# Reviewing a helical minibinder against a TolC family protein

A lone tryptophan, the only aromatic residue in the site, sits among leucines, isoleucines and scattered polar groups on a largely helical surface of this Escherichia coli TolC family protein. The starting design, a 67-residue minibinder, meets that surface with two helices.

Target sequence: EFTAQNTRLTLIAEISTAWLTLAADNSNLALAKETMASAENSLKIILRQQQVATAAATDVSEAMSVYQQARASVASYQTQVMQDKNALNLLAGTTLAENLLPGTLESLPEQMISLVPAGVSSDVLLRRPDIQEAEHNLKSANADIGAAR

Starting binder: NSRYRAIKEFAKITKKAAEKYKKILKEAKEEGAPEEAIFYIENVVLFKEALIENAKSFIERMEAQAQ

Here is the predicted structure of the unmutated complex.
């Protein structure tokens, strides 16, 4: 009755929150990787300068520390992204296919594809070519999004 | 910044998609489409509306923090 519809609405809202949380953490991971790449390049430059006696040992130690902190940050966001994927899969009741997962927040406008719950076999879906192609790829994963009934 | 602009554009695109699917849902109900098809389209609309609301919250937090 009314309670069953509230449970369905709550689950859909939780999935959408988890989906966008994953997108935000993908953005954080991407930024952390860029920061690490920048720190690595700086370290390489300072190591070359030390080889030709134009940088001190303390300059190398400082650049190494910055690089290692950036590496730790990447590892932390990798773990967070994995936890976000696990949370989303748990809400969905299955492991979602990669093409259903968001990229970064920055990529969402280009990624705008209709997410269609699986488990529905219907002539309405077959009339839409964009849904037909998405249906092939989403069939097993979307069944669990619809399990809220 | 680029995240801010991307999430705002995402919200606009998602709102237009939600409106389109609401029209499809109305037509499907009037034509007596199978119950499974109606449930499917309803879930699409509800999910897109939830994404819009979450995107709005995200935008509001970004605007507050940029001040």
């Amino acid at each position: 009755e009314f309670t069953a519809q509230n449970t369905r609405l709550t689950l859909i809202a939780e999935i959408s929150t988890a989906w966008l949380t994953l997108a935000a953490d993908n953005s954080n991971l991407a930024l952390a990787k860029e920061t690490m790449a920048s720190a690595e390049n700086s370290l390489k430059i300072i190591l070359r300068q030390q080889q030709v006696a134009t940088a001190a040992a303390t300059d190398v130690s400082e650049a190494m520390s910055v690089y290692q902190q950036a590496r730790a940050s990447v590892a932390s966001y990798q773990t967070q992204v994995m936890q976000d994927k696990n949370a989303l899969n748990l809400l969905a009741g299955t492991t979602l296919a990669e093409n259903l997962l968001p990229g970064t927040l920055e990529s969402l406008p280009e990624q705008m594809i209709s997410l269609v719950p699986a488990g529905v076999s219907s002539d309405v879906l077959l009339r839409r070519p964009d849904i037909q192609e998405a249906e092939h790829n989403l069939k097993s994963a979307n069944a669990d999004i619809g399990a809220a009934r | 910044n680029s995240r801010y602009r991307a999430i705002k554009e995402f919200a606009k695109i998602t709102k237009k998609a939600a409106e389109k699917y609401k029209k499809i849902l109305k037509e499907a109900k009037e034509e007596g489409a199978p119950e499974e098809a109606i449930f499917y389209i309803e879930n699409v609309v509800l999910f897109k509306e939830a994404l819009i609301e979450n995107a709005k919250s995200f935008i509001e937090r970004m605007e507050a923090q940029a001040q």

All structures here are computed models, and all binding outcomes are predictions drawn from them, not measurements. Substitutions are always in the binder. Each variant is compared with its parent, the best design so far, which is initially the starting binder.

## 1. Positions 43 and 54

The first variant changes asparagine 43 to aspartate and asparagine 54 to isoleucine, both in helix 2. Asn43 hydrogen-bonds to target Arg8, while Asn54 bonds to target Ser16 and Thr17 and touches Leu20.

Predicted binding is reduced, and no reliable complex emerges. Isoleucine cannot replace the amide's hydrogen bonds, a plausible cost, though the aspartate may also contribute.

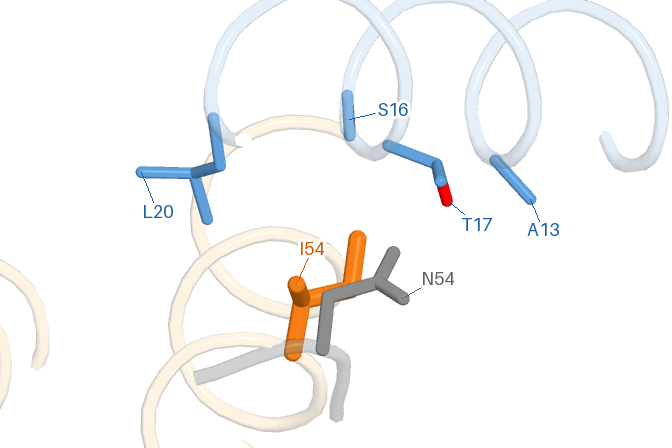
Asparagine 54 to isoleucine near target Ser16, Thr17 and Leu20, with the old side chain gray, the new one orange and target residues blue. Throughout, dashed lines are the polar contacts of just the one model drawn; the discussion ignores those that don't recur across predictions.

## 2. Positions 10 and 39

Here the substitutions are phenylalanine 10 to arginine and phenylalanine 39 to valine. Phe10, in helix 1, rests against target Leu20, Leu108, Pro109 and Met112; Phe39, in helix 2, leans on target Arg8.

The variant scores below the parent, with its placement uncertain. A charge probably suits that nonpolar patch poorly, and valine offers less surface for packing.

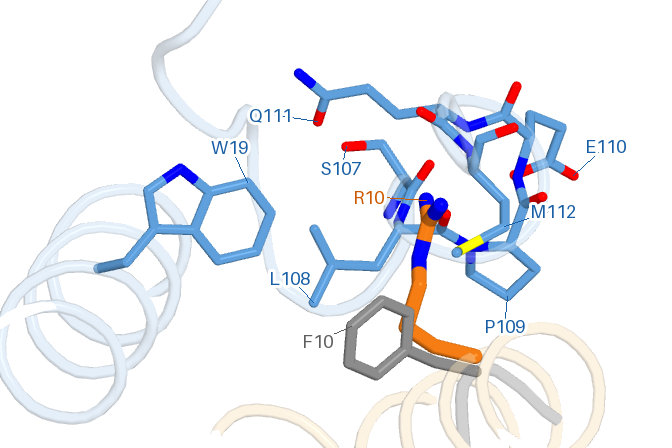
Phenylalanine 10 to arginine, overlaid on the parent's pose near target Leu108, Pro109 and Met112.

## 3. Positions 3 and 10

This variant pairs arginine 3 to asparagine with phenylalanine 10 to methionine. Arg3, at the start of helix 1, forms a salt bridge with target Glu106 and hydrogen bonds with Asn28 and the Ser27 backbone. Phe10 covers the nonpolar patch.

Predicted affinity decreases, and the model settles on no clear arrangement. Asparagine lacks arginine's reach and charge, and methionine lacks a flat ring; either could matter.

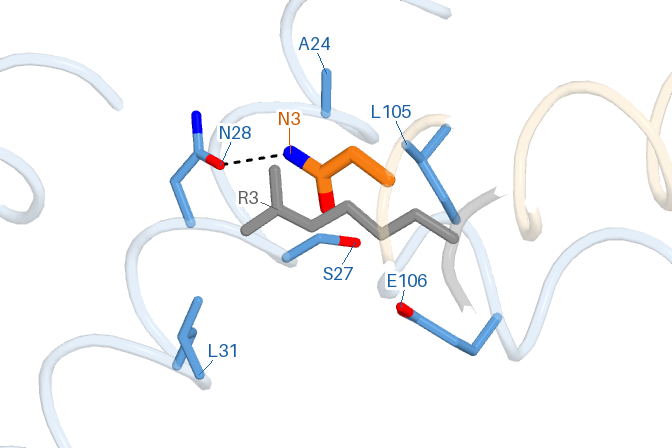
Arginine 3 to asparagine beside target Ser27, Asn28 and Glu106.

## 4. Positions 14 and 47

Next come threonine 14 to alanine and phenylalanine 47 to tyrosine. Thr14 touches target Met112, and Phe47, midway along helix 2, contacts target Ile12, Ile15 and Ser16.

The variant ranks far worse and has no dependable pose. Tyrosine may push a hydroxyl into largely nonpolar surroundings, while alanine may give up some packing.

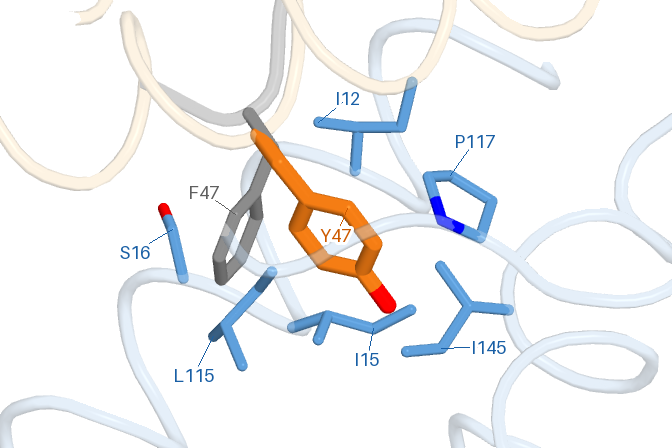
Phenylalanine 47 to tyrosine, overlaid on the parent's pose near target Ile12, Ile15 and Ser16.

## 5. Positions 14 and 51

The changes are threonine 14 to tryptophan, beside target Met112, and leucine 51 to phenylalanine. Leu51, in helix 2, lies against target Ser16, Trp19 and Leu20.

Predicted binding is sharply reduced, leaving the binder without a trustworthy placement. Two larger rings may simply not fit where the original side chains do.

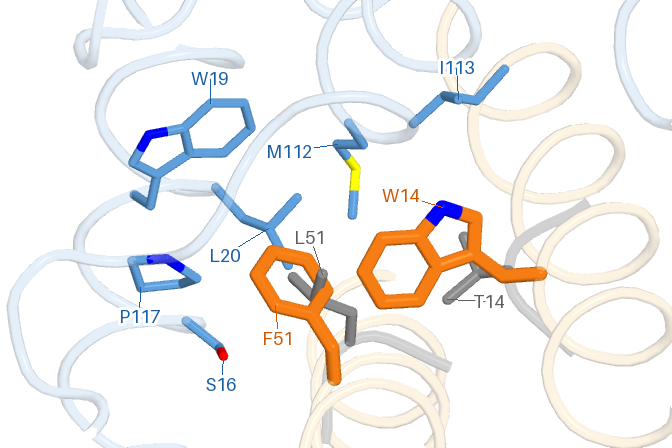
Leucine 51 to phenylalanine and threonine 14 to tryptophan near target Trp19, Leu20 and Met112.

## 6. Positions 3 and 13

Helix 1 receives arginine 3 to phenylalanine and isoleucine 13 to glycine. Arg3 pairs with target Glu106, and Ile13 touches target Pro109 and Met112.

This is expected to be a weaker binder, and its docking is unresolved. Phenylalanine cannot form the salt bridge, while glycine removes a packing side chain and may loosen the helix.

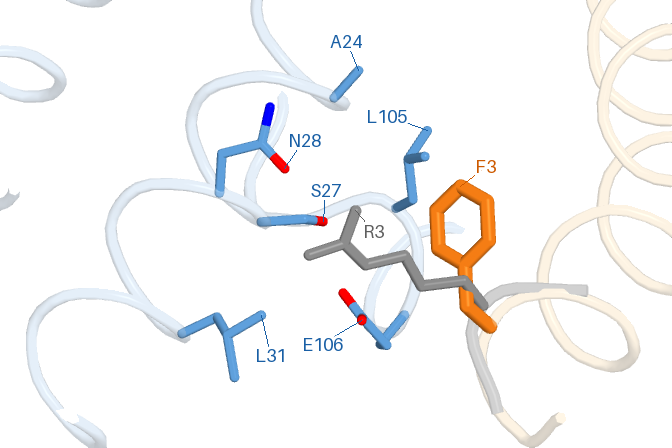
Arginine 3 to phenylalanine, overlaid on the parent's pose near target Ser27, Asn28 and Glu106.

## 7. Positions 21 and 39

This variant combines tyrosine 21 to tryptophan with phenylalanine 39 to tryptophan. Tyr21, in helix 1, has no consistent target contact, and Phe39 touches only target Arg8.

Predicted binding is improved, and the variant becomes the parent. The binder shifts, and Trp39 keeps its packing against target Arg8, adds a backbone hydrogen bond with it, and reaches Leu126 and Ile131. The broader ring is the likelier source of the gain, since Trp21 makes no lasting contact here, but neither is tested alone.

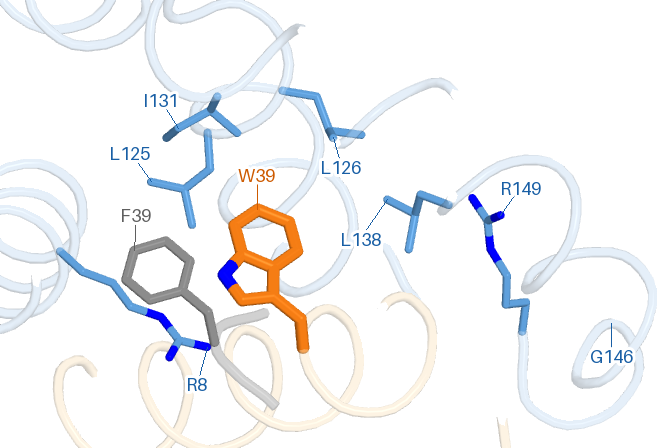
Phenylalanine 39 to tryptophan among target Arg8, Leu126 and Ile131.

## 8. Positions 50 and 62

Helix 2 takes alanine 50 to tyrosine and methionine 62 to threonine. Ala50 shares a backbone hydrogen bond with target Ser16; Met62 has no regular partner on the target.

The variant ranks worse. Tyr50 contacts target Ile12 and Ala13 instead. Although binder Ile7 and Asn43 gain packing, Trp39 leaves target Ile131 and Phe58 leaves target Ala24, suggesting that a bulky residue here disturbs how the helix sits.

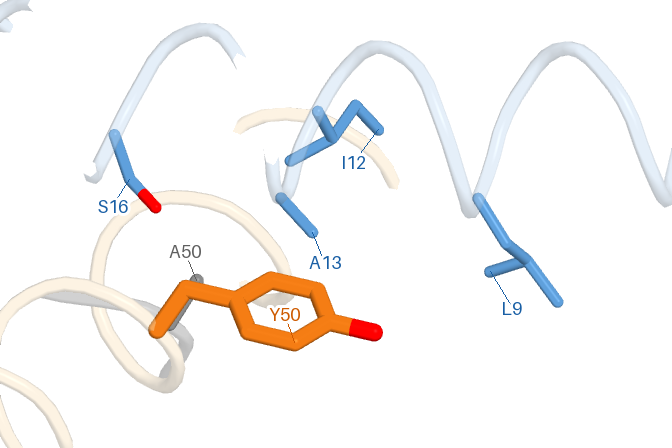
Alanine 50 to tyrosine near target Ile12, Ala13 and Ser16.

## 9. Positions 2 and 37

The substitutions are serine 2 to lysine and alanine 37 to arginine. Ser2 grazes target Glu106, while Ala37, early in helix 2, makes no sustained contact.

Predicted affinity increases, so both are carried forward. Lys2 still only brushes target Glu106, and Arg37 finds no stable partner. The contacts do not explain the gain, though longer-range attraction to acidic target residues is possible.

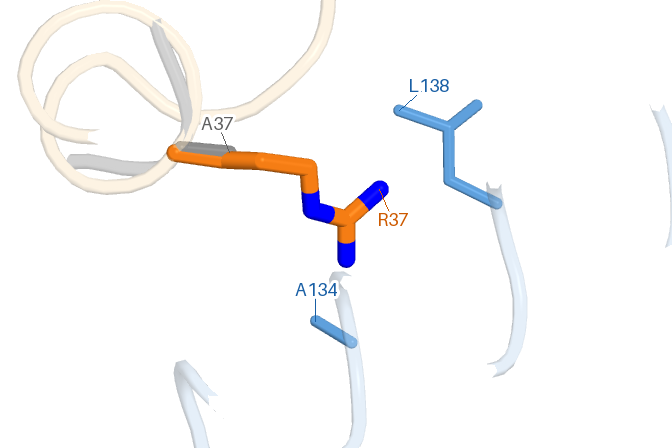
Alanine 37 to arginine near target Ala134 and Leu138, with the parent overlaid on the new pose.

## 10. Positions 3 and 54

This variant makes arginine 3 to methionine and asparagine 54 to threonine. In the current parent, Arg3 bonds to target Asn28 and Glu106 and touches Leu105. Asn54 bonds to target Ser16 and touches Thr17 and Leu20.

It scores far below the parent. Met3 merely rests on target Ser27 and Leu105, and Thr54 on Leu20. Backbone bonds from binder Ala50 and Leu51 to target Ser16 also disappear. Packing alone seems a poor replacement for these polar links.

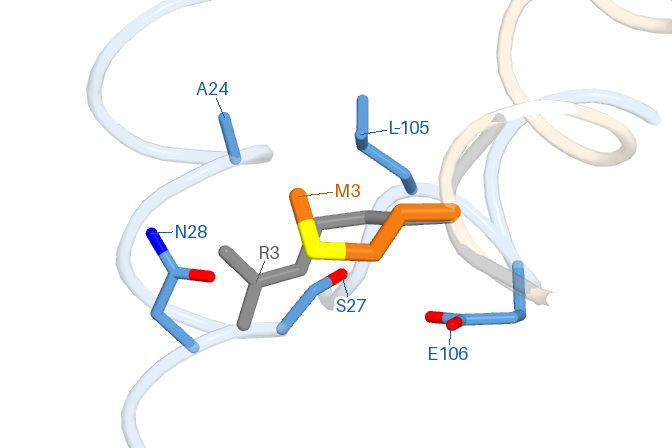
Arginine 3 to methionine near target Asn28, Leu105 and Glu106, with the parent overlaid on the new pose.

## 11. Positions 3 and 54, with alanine

Arginine 3 to methionine now accompanies asparagine 54 to alanine, at the same polar contacts with target Asn28, Glu106 and Ser16.

Predicted affinity decreases steeply. Met3 touches target Ser27, Leu105 and Glu106 without bonding, and Ala54 retains only Leu20. New packing by binder Ala50 and Phe58 apparently cannot offset the lost bonds. Because this variant and the last change both positions, neither position can be singled out.

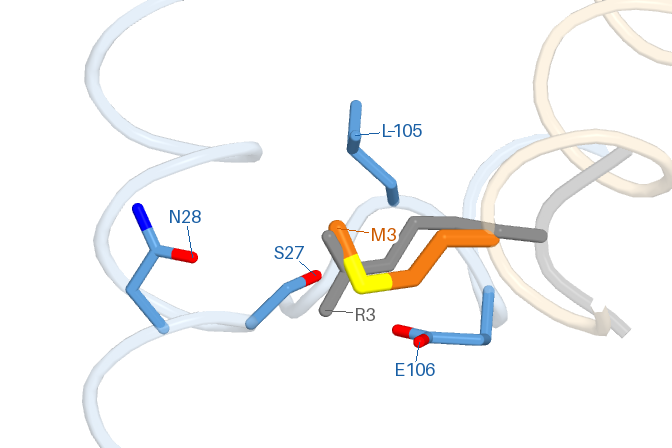
Arginine 3 to methionine beside target Ser27, Asn28, Leu105 and Glu106.

## 12. Positions 10 and 36

Here phenylalanine 10 to histidine joins glutamate 36 to lysine. Phe10 sits on target Leu20, Leu108, Pro109 and Met112, whereas Glu36 has no persistent contact.

The variant is expected to be a much weaker binder, and no convincing complex forms. Histidine keeps a ring but is smaller and more polar. Together with the arginine and methionine variants, this suggests the patch prefers a large nonpolar ring.

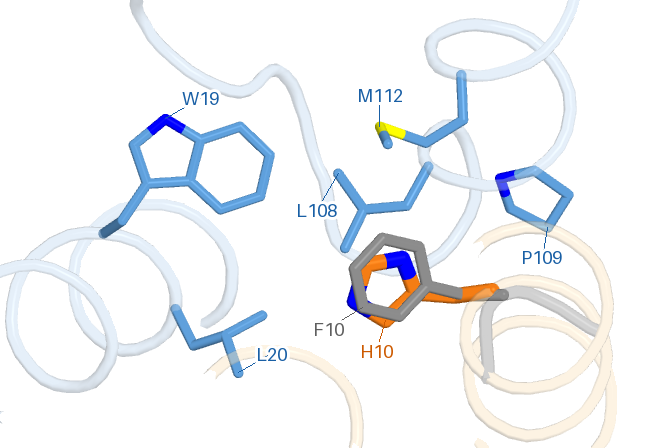
Phenylalanine 10 to histidine, overlaid on the parent's pose near target Leu20, Leu108 and Met112.

## 13. Positions 27 and 37

The changes are glutamate 27 to isoleucine, in helix 1, and arginine 37 to methionine. Neither original residue consistently touches the target.

The variant ranks far worse. The new side chains also lack steady contacts, while binder Ala50 and Leu51 lose their backbone bonds with target Ser16. Direct contacts offer little explanation; replacing charged residues with greasy ones may affect the binder's own structure.

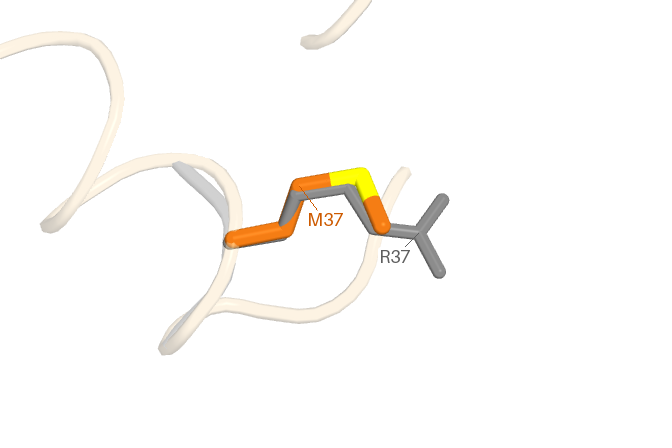
Arginine 37 to methionine, with the parent overlaid on the new pose and no target residue near enough to draw.

## 14. Positions 13 and 55

This variant carries isoleucine 13 to proline and alanine 55 to valine. Ile13 now contacts target Pro109 and Ile113, and Ala55 skims target Leu20.

Predicted binding is greatly reduced, with no reliable pose. Proline probably disrupts helix 1 and, like glycine earlier, forfeits isoleucine's packing. Valine may add crowding.

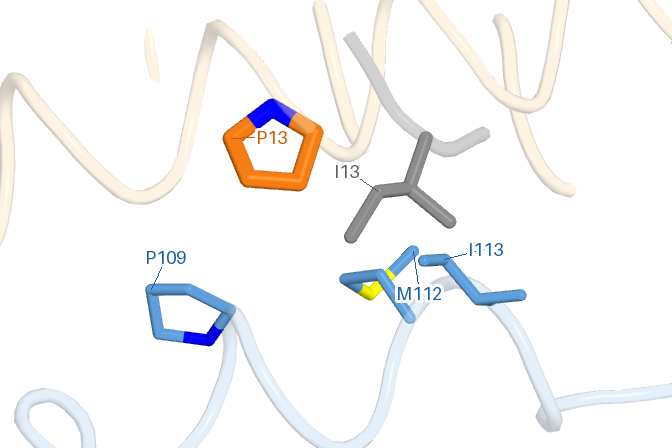
Isoleucine 13 to proline near target Pro109, Met112 and Ile113.

## 15. Positions 3 and 51

The pair here is arginine 3 to serine and leucine 51 to isoleucine. Arg3 links target Asn28 and Glu106. Leu51 touches target Ser16, Trp19 and Leu20, with a backbone bond to Ser16.

The variant scores far below the parent. Ser3 hydrogen-bonds to target Glu106 but loses the salt bridge and Asn28. Ile51 loses Leu20 and the backbone bond. Serine seems too short and uncharged, and isoleucine's earlier branching may fit less well.

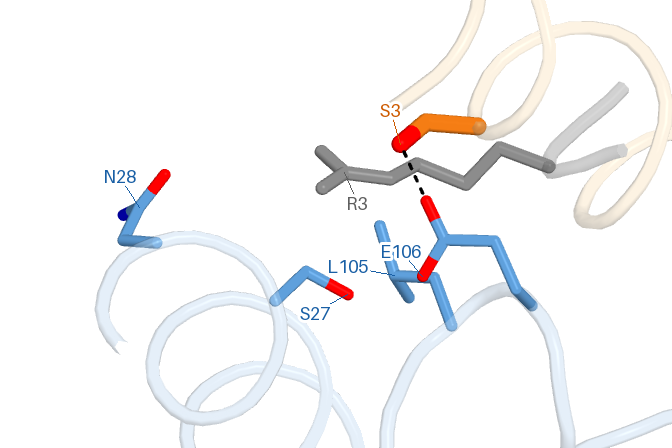
Arginine 3 to serine near target Asn28, Leu105 and Glu106.

## 16. Positions 50 and 58

Helix 2 receives alanine 50 to glycine and phenylalanine 58 to methionine. Ala50 has its backbone bond with target Ser16, and Phe58 lies on target Leu20 and Ala24.

The variant ranks better and becomes the parent. The binder repositions, with Met58 against target Leu20 and Leu105 and Gly50 scarcely meeting Ser16. Binder positions 50, 51 and 54 all lose hydrogen bonds to target Ser16, so those bonds appear dispensable. Smaller, more adaptable residues may let the helix settle more comfortably.

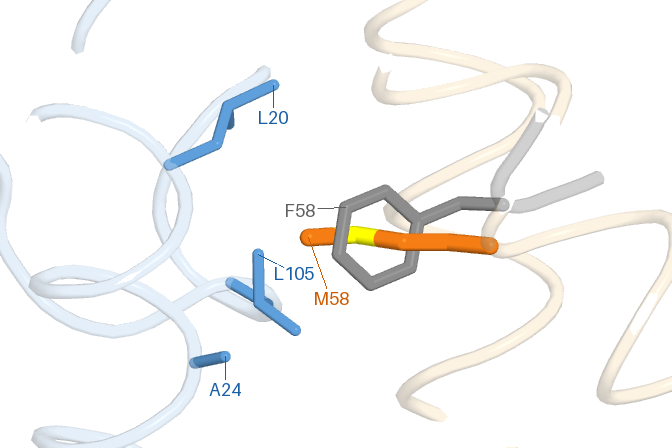
Phenylalanine 58 to methionine among target Leu20, Ala24 and Leu105.

## 17. Positions 46 and 51

Next are leucine 46 to alanine and leucine 51 to methionine. Leu46 covers target Leu9 and Ile12, and Leu51 covers target Ser16, Trp19 and Leu20.

Predicted affinity decreases markedly. In a shifted pose, Ala46 keeps only target Ile12 and Met51 only Trp19, while binder Trp39 loses its backbone bond with target Arg8. Thinner hydrophobic packing along helix 2 is the likely cost.

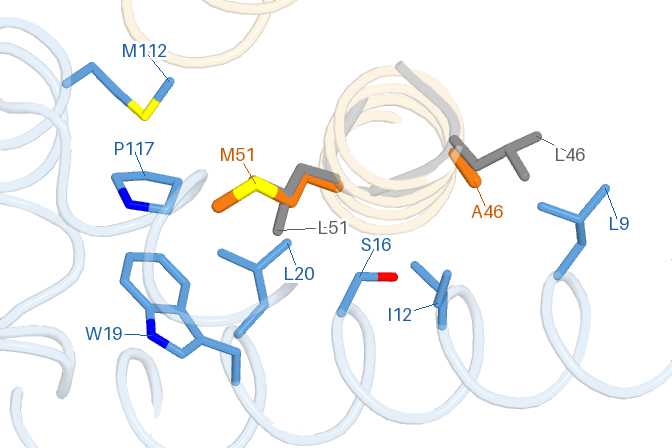
Leucine 51 to methionine and leucine 46 to alanine along target Leu9, Ile12, Trp19 and Leu20.

## 18. Positions 20 and 58

This variant joins lysine 20 to asparagine with methionine 58 to tryptophan. Binder Lys20, in helix 1, has no lasting contact, while Met58 touches target Leu20 and Leu105.

It is expected to be a far weaker binder. The pose moves, and Trp58 trades both leucines for target Ala24. Its ring may be too bulky here, although Asn20, still without a steady contact, could also weaken its helix.

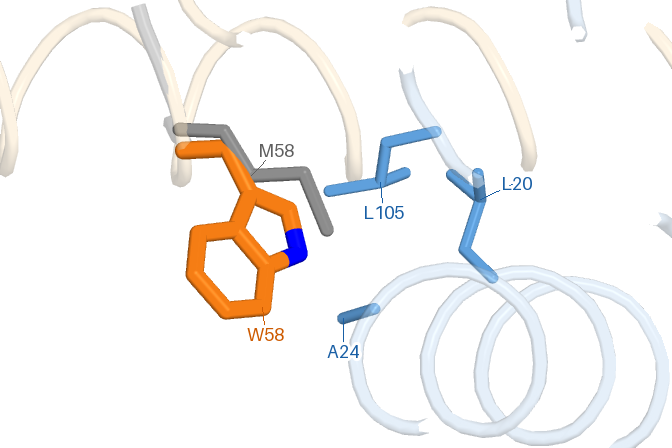
Methionine 58 to tryptophan near target Leu20, Ala24 and Leu105.

## 19. Positions 37 and 47

The substitutions are arginine 37 to methionine and phenylalanine 47 to tyrosine. Arg37 has no regular contact. Phe47 lies against target Ile15, Ser16 and Trp19 and shares a backbone bond with Ser16.

The variant ranks far worse, and its placement is uncertain. The hydroxyl may again be unwelcome, but each substitution has already appeared in another much poorer variant, so their effects remain entangled.

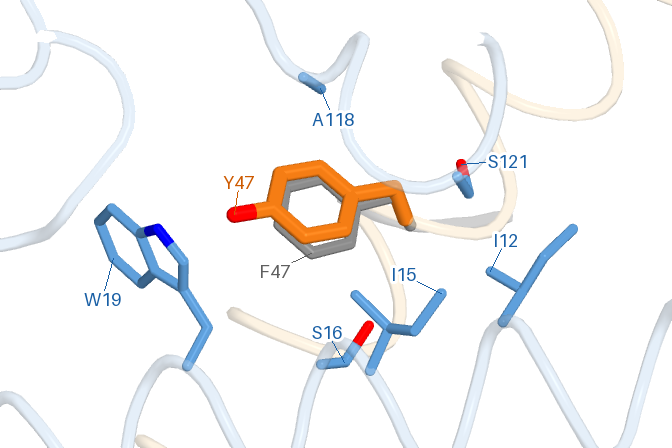
Phenylalanine 47 to tyrosine, overlaid on the parent's pose near target Ile15, Ser16 and Trp19.

## What this target asks of a binder

The best design is variant 16, which ranks far better than the start and has a confidently predicted interface. It carries Lys2, Trp21, Arg37, Trp39, Gly50 and Met58.

Final binder: NKRYRAIKEFAKITKKAAEKWKKILKEAKEEGAPEERIWYIENVVLFKEGLIENAKSMIERMEAQAQ

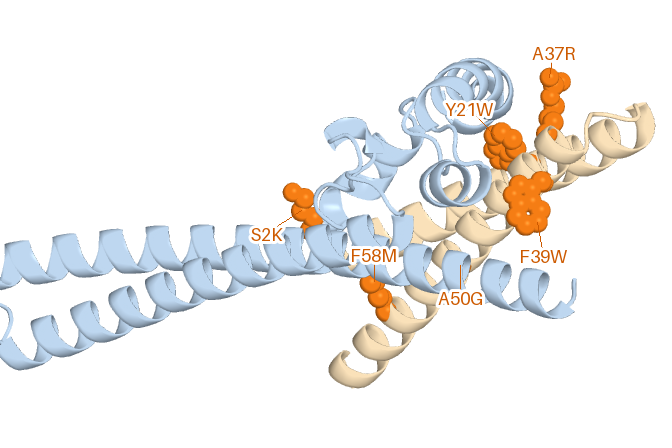
The whole final complex, with the target pale blue, the binder pale orange and side chains that differ from the start as orange spheres.

Since substitutions come in pairs, preferences at single positions are inferences. On helix 1, the predictions favor a long cationic residue, Arg3, for target Glu106 and Asn28, a nonpolar ring, Phe10, for target Leu20, Leu108 and Met112, and Ile13 against target Pro109. In the final model, Trp21 also touches target Ala143 and hydrogen-bonds to Asp144.

On helix 2, they favor a broad aromatic, Trp39, against target Arg8, Leu125 and Leu126, with binder Glu42 and Asn43 supplying polar partners for that arginine. Leu46, Phe47 and Leu51 cover the target's stretch from Leu9 to Leu20, the latter two meeting Trp19. Position 50 does best small, Asn54 offers an amide to target Thr17, and flexible Met58 spans target Leu20 and Leu105.

The predictions weigh against removing the charge at binder positions 3 or 37, adding polarity at 10 or 47, placing helix breakers at 13, reshaping the leucines at 46 and 51, and putting bulky rings at 50 or 58.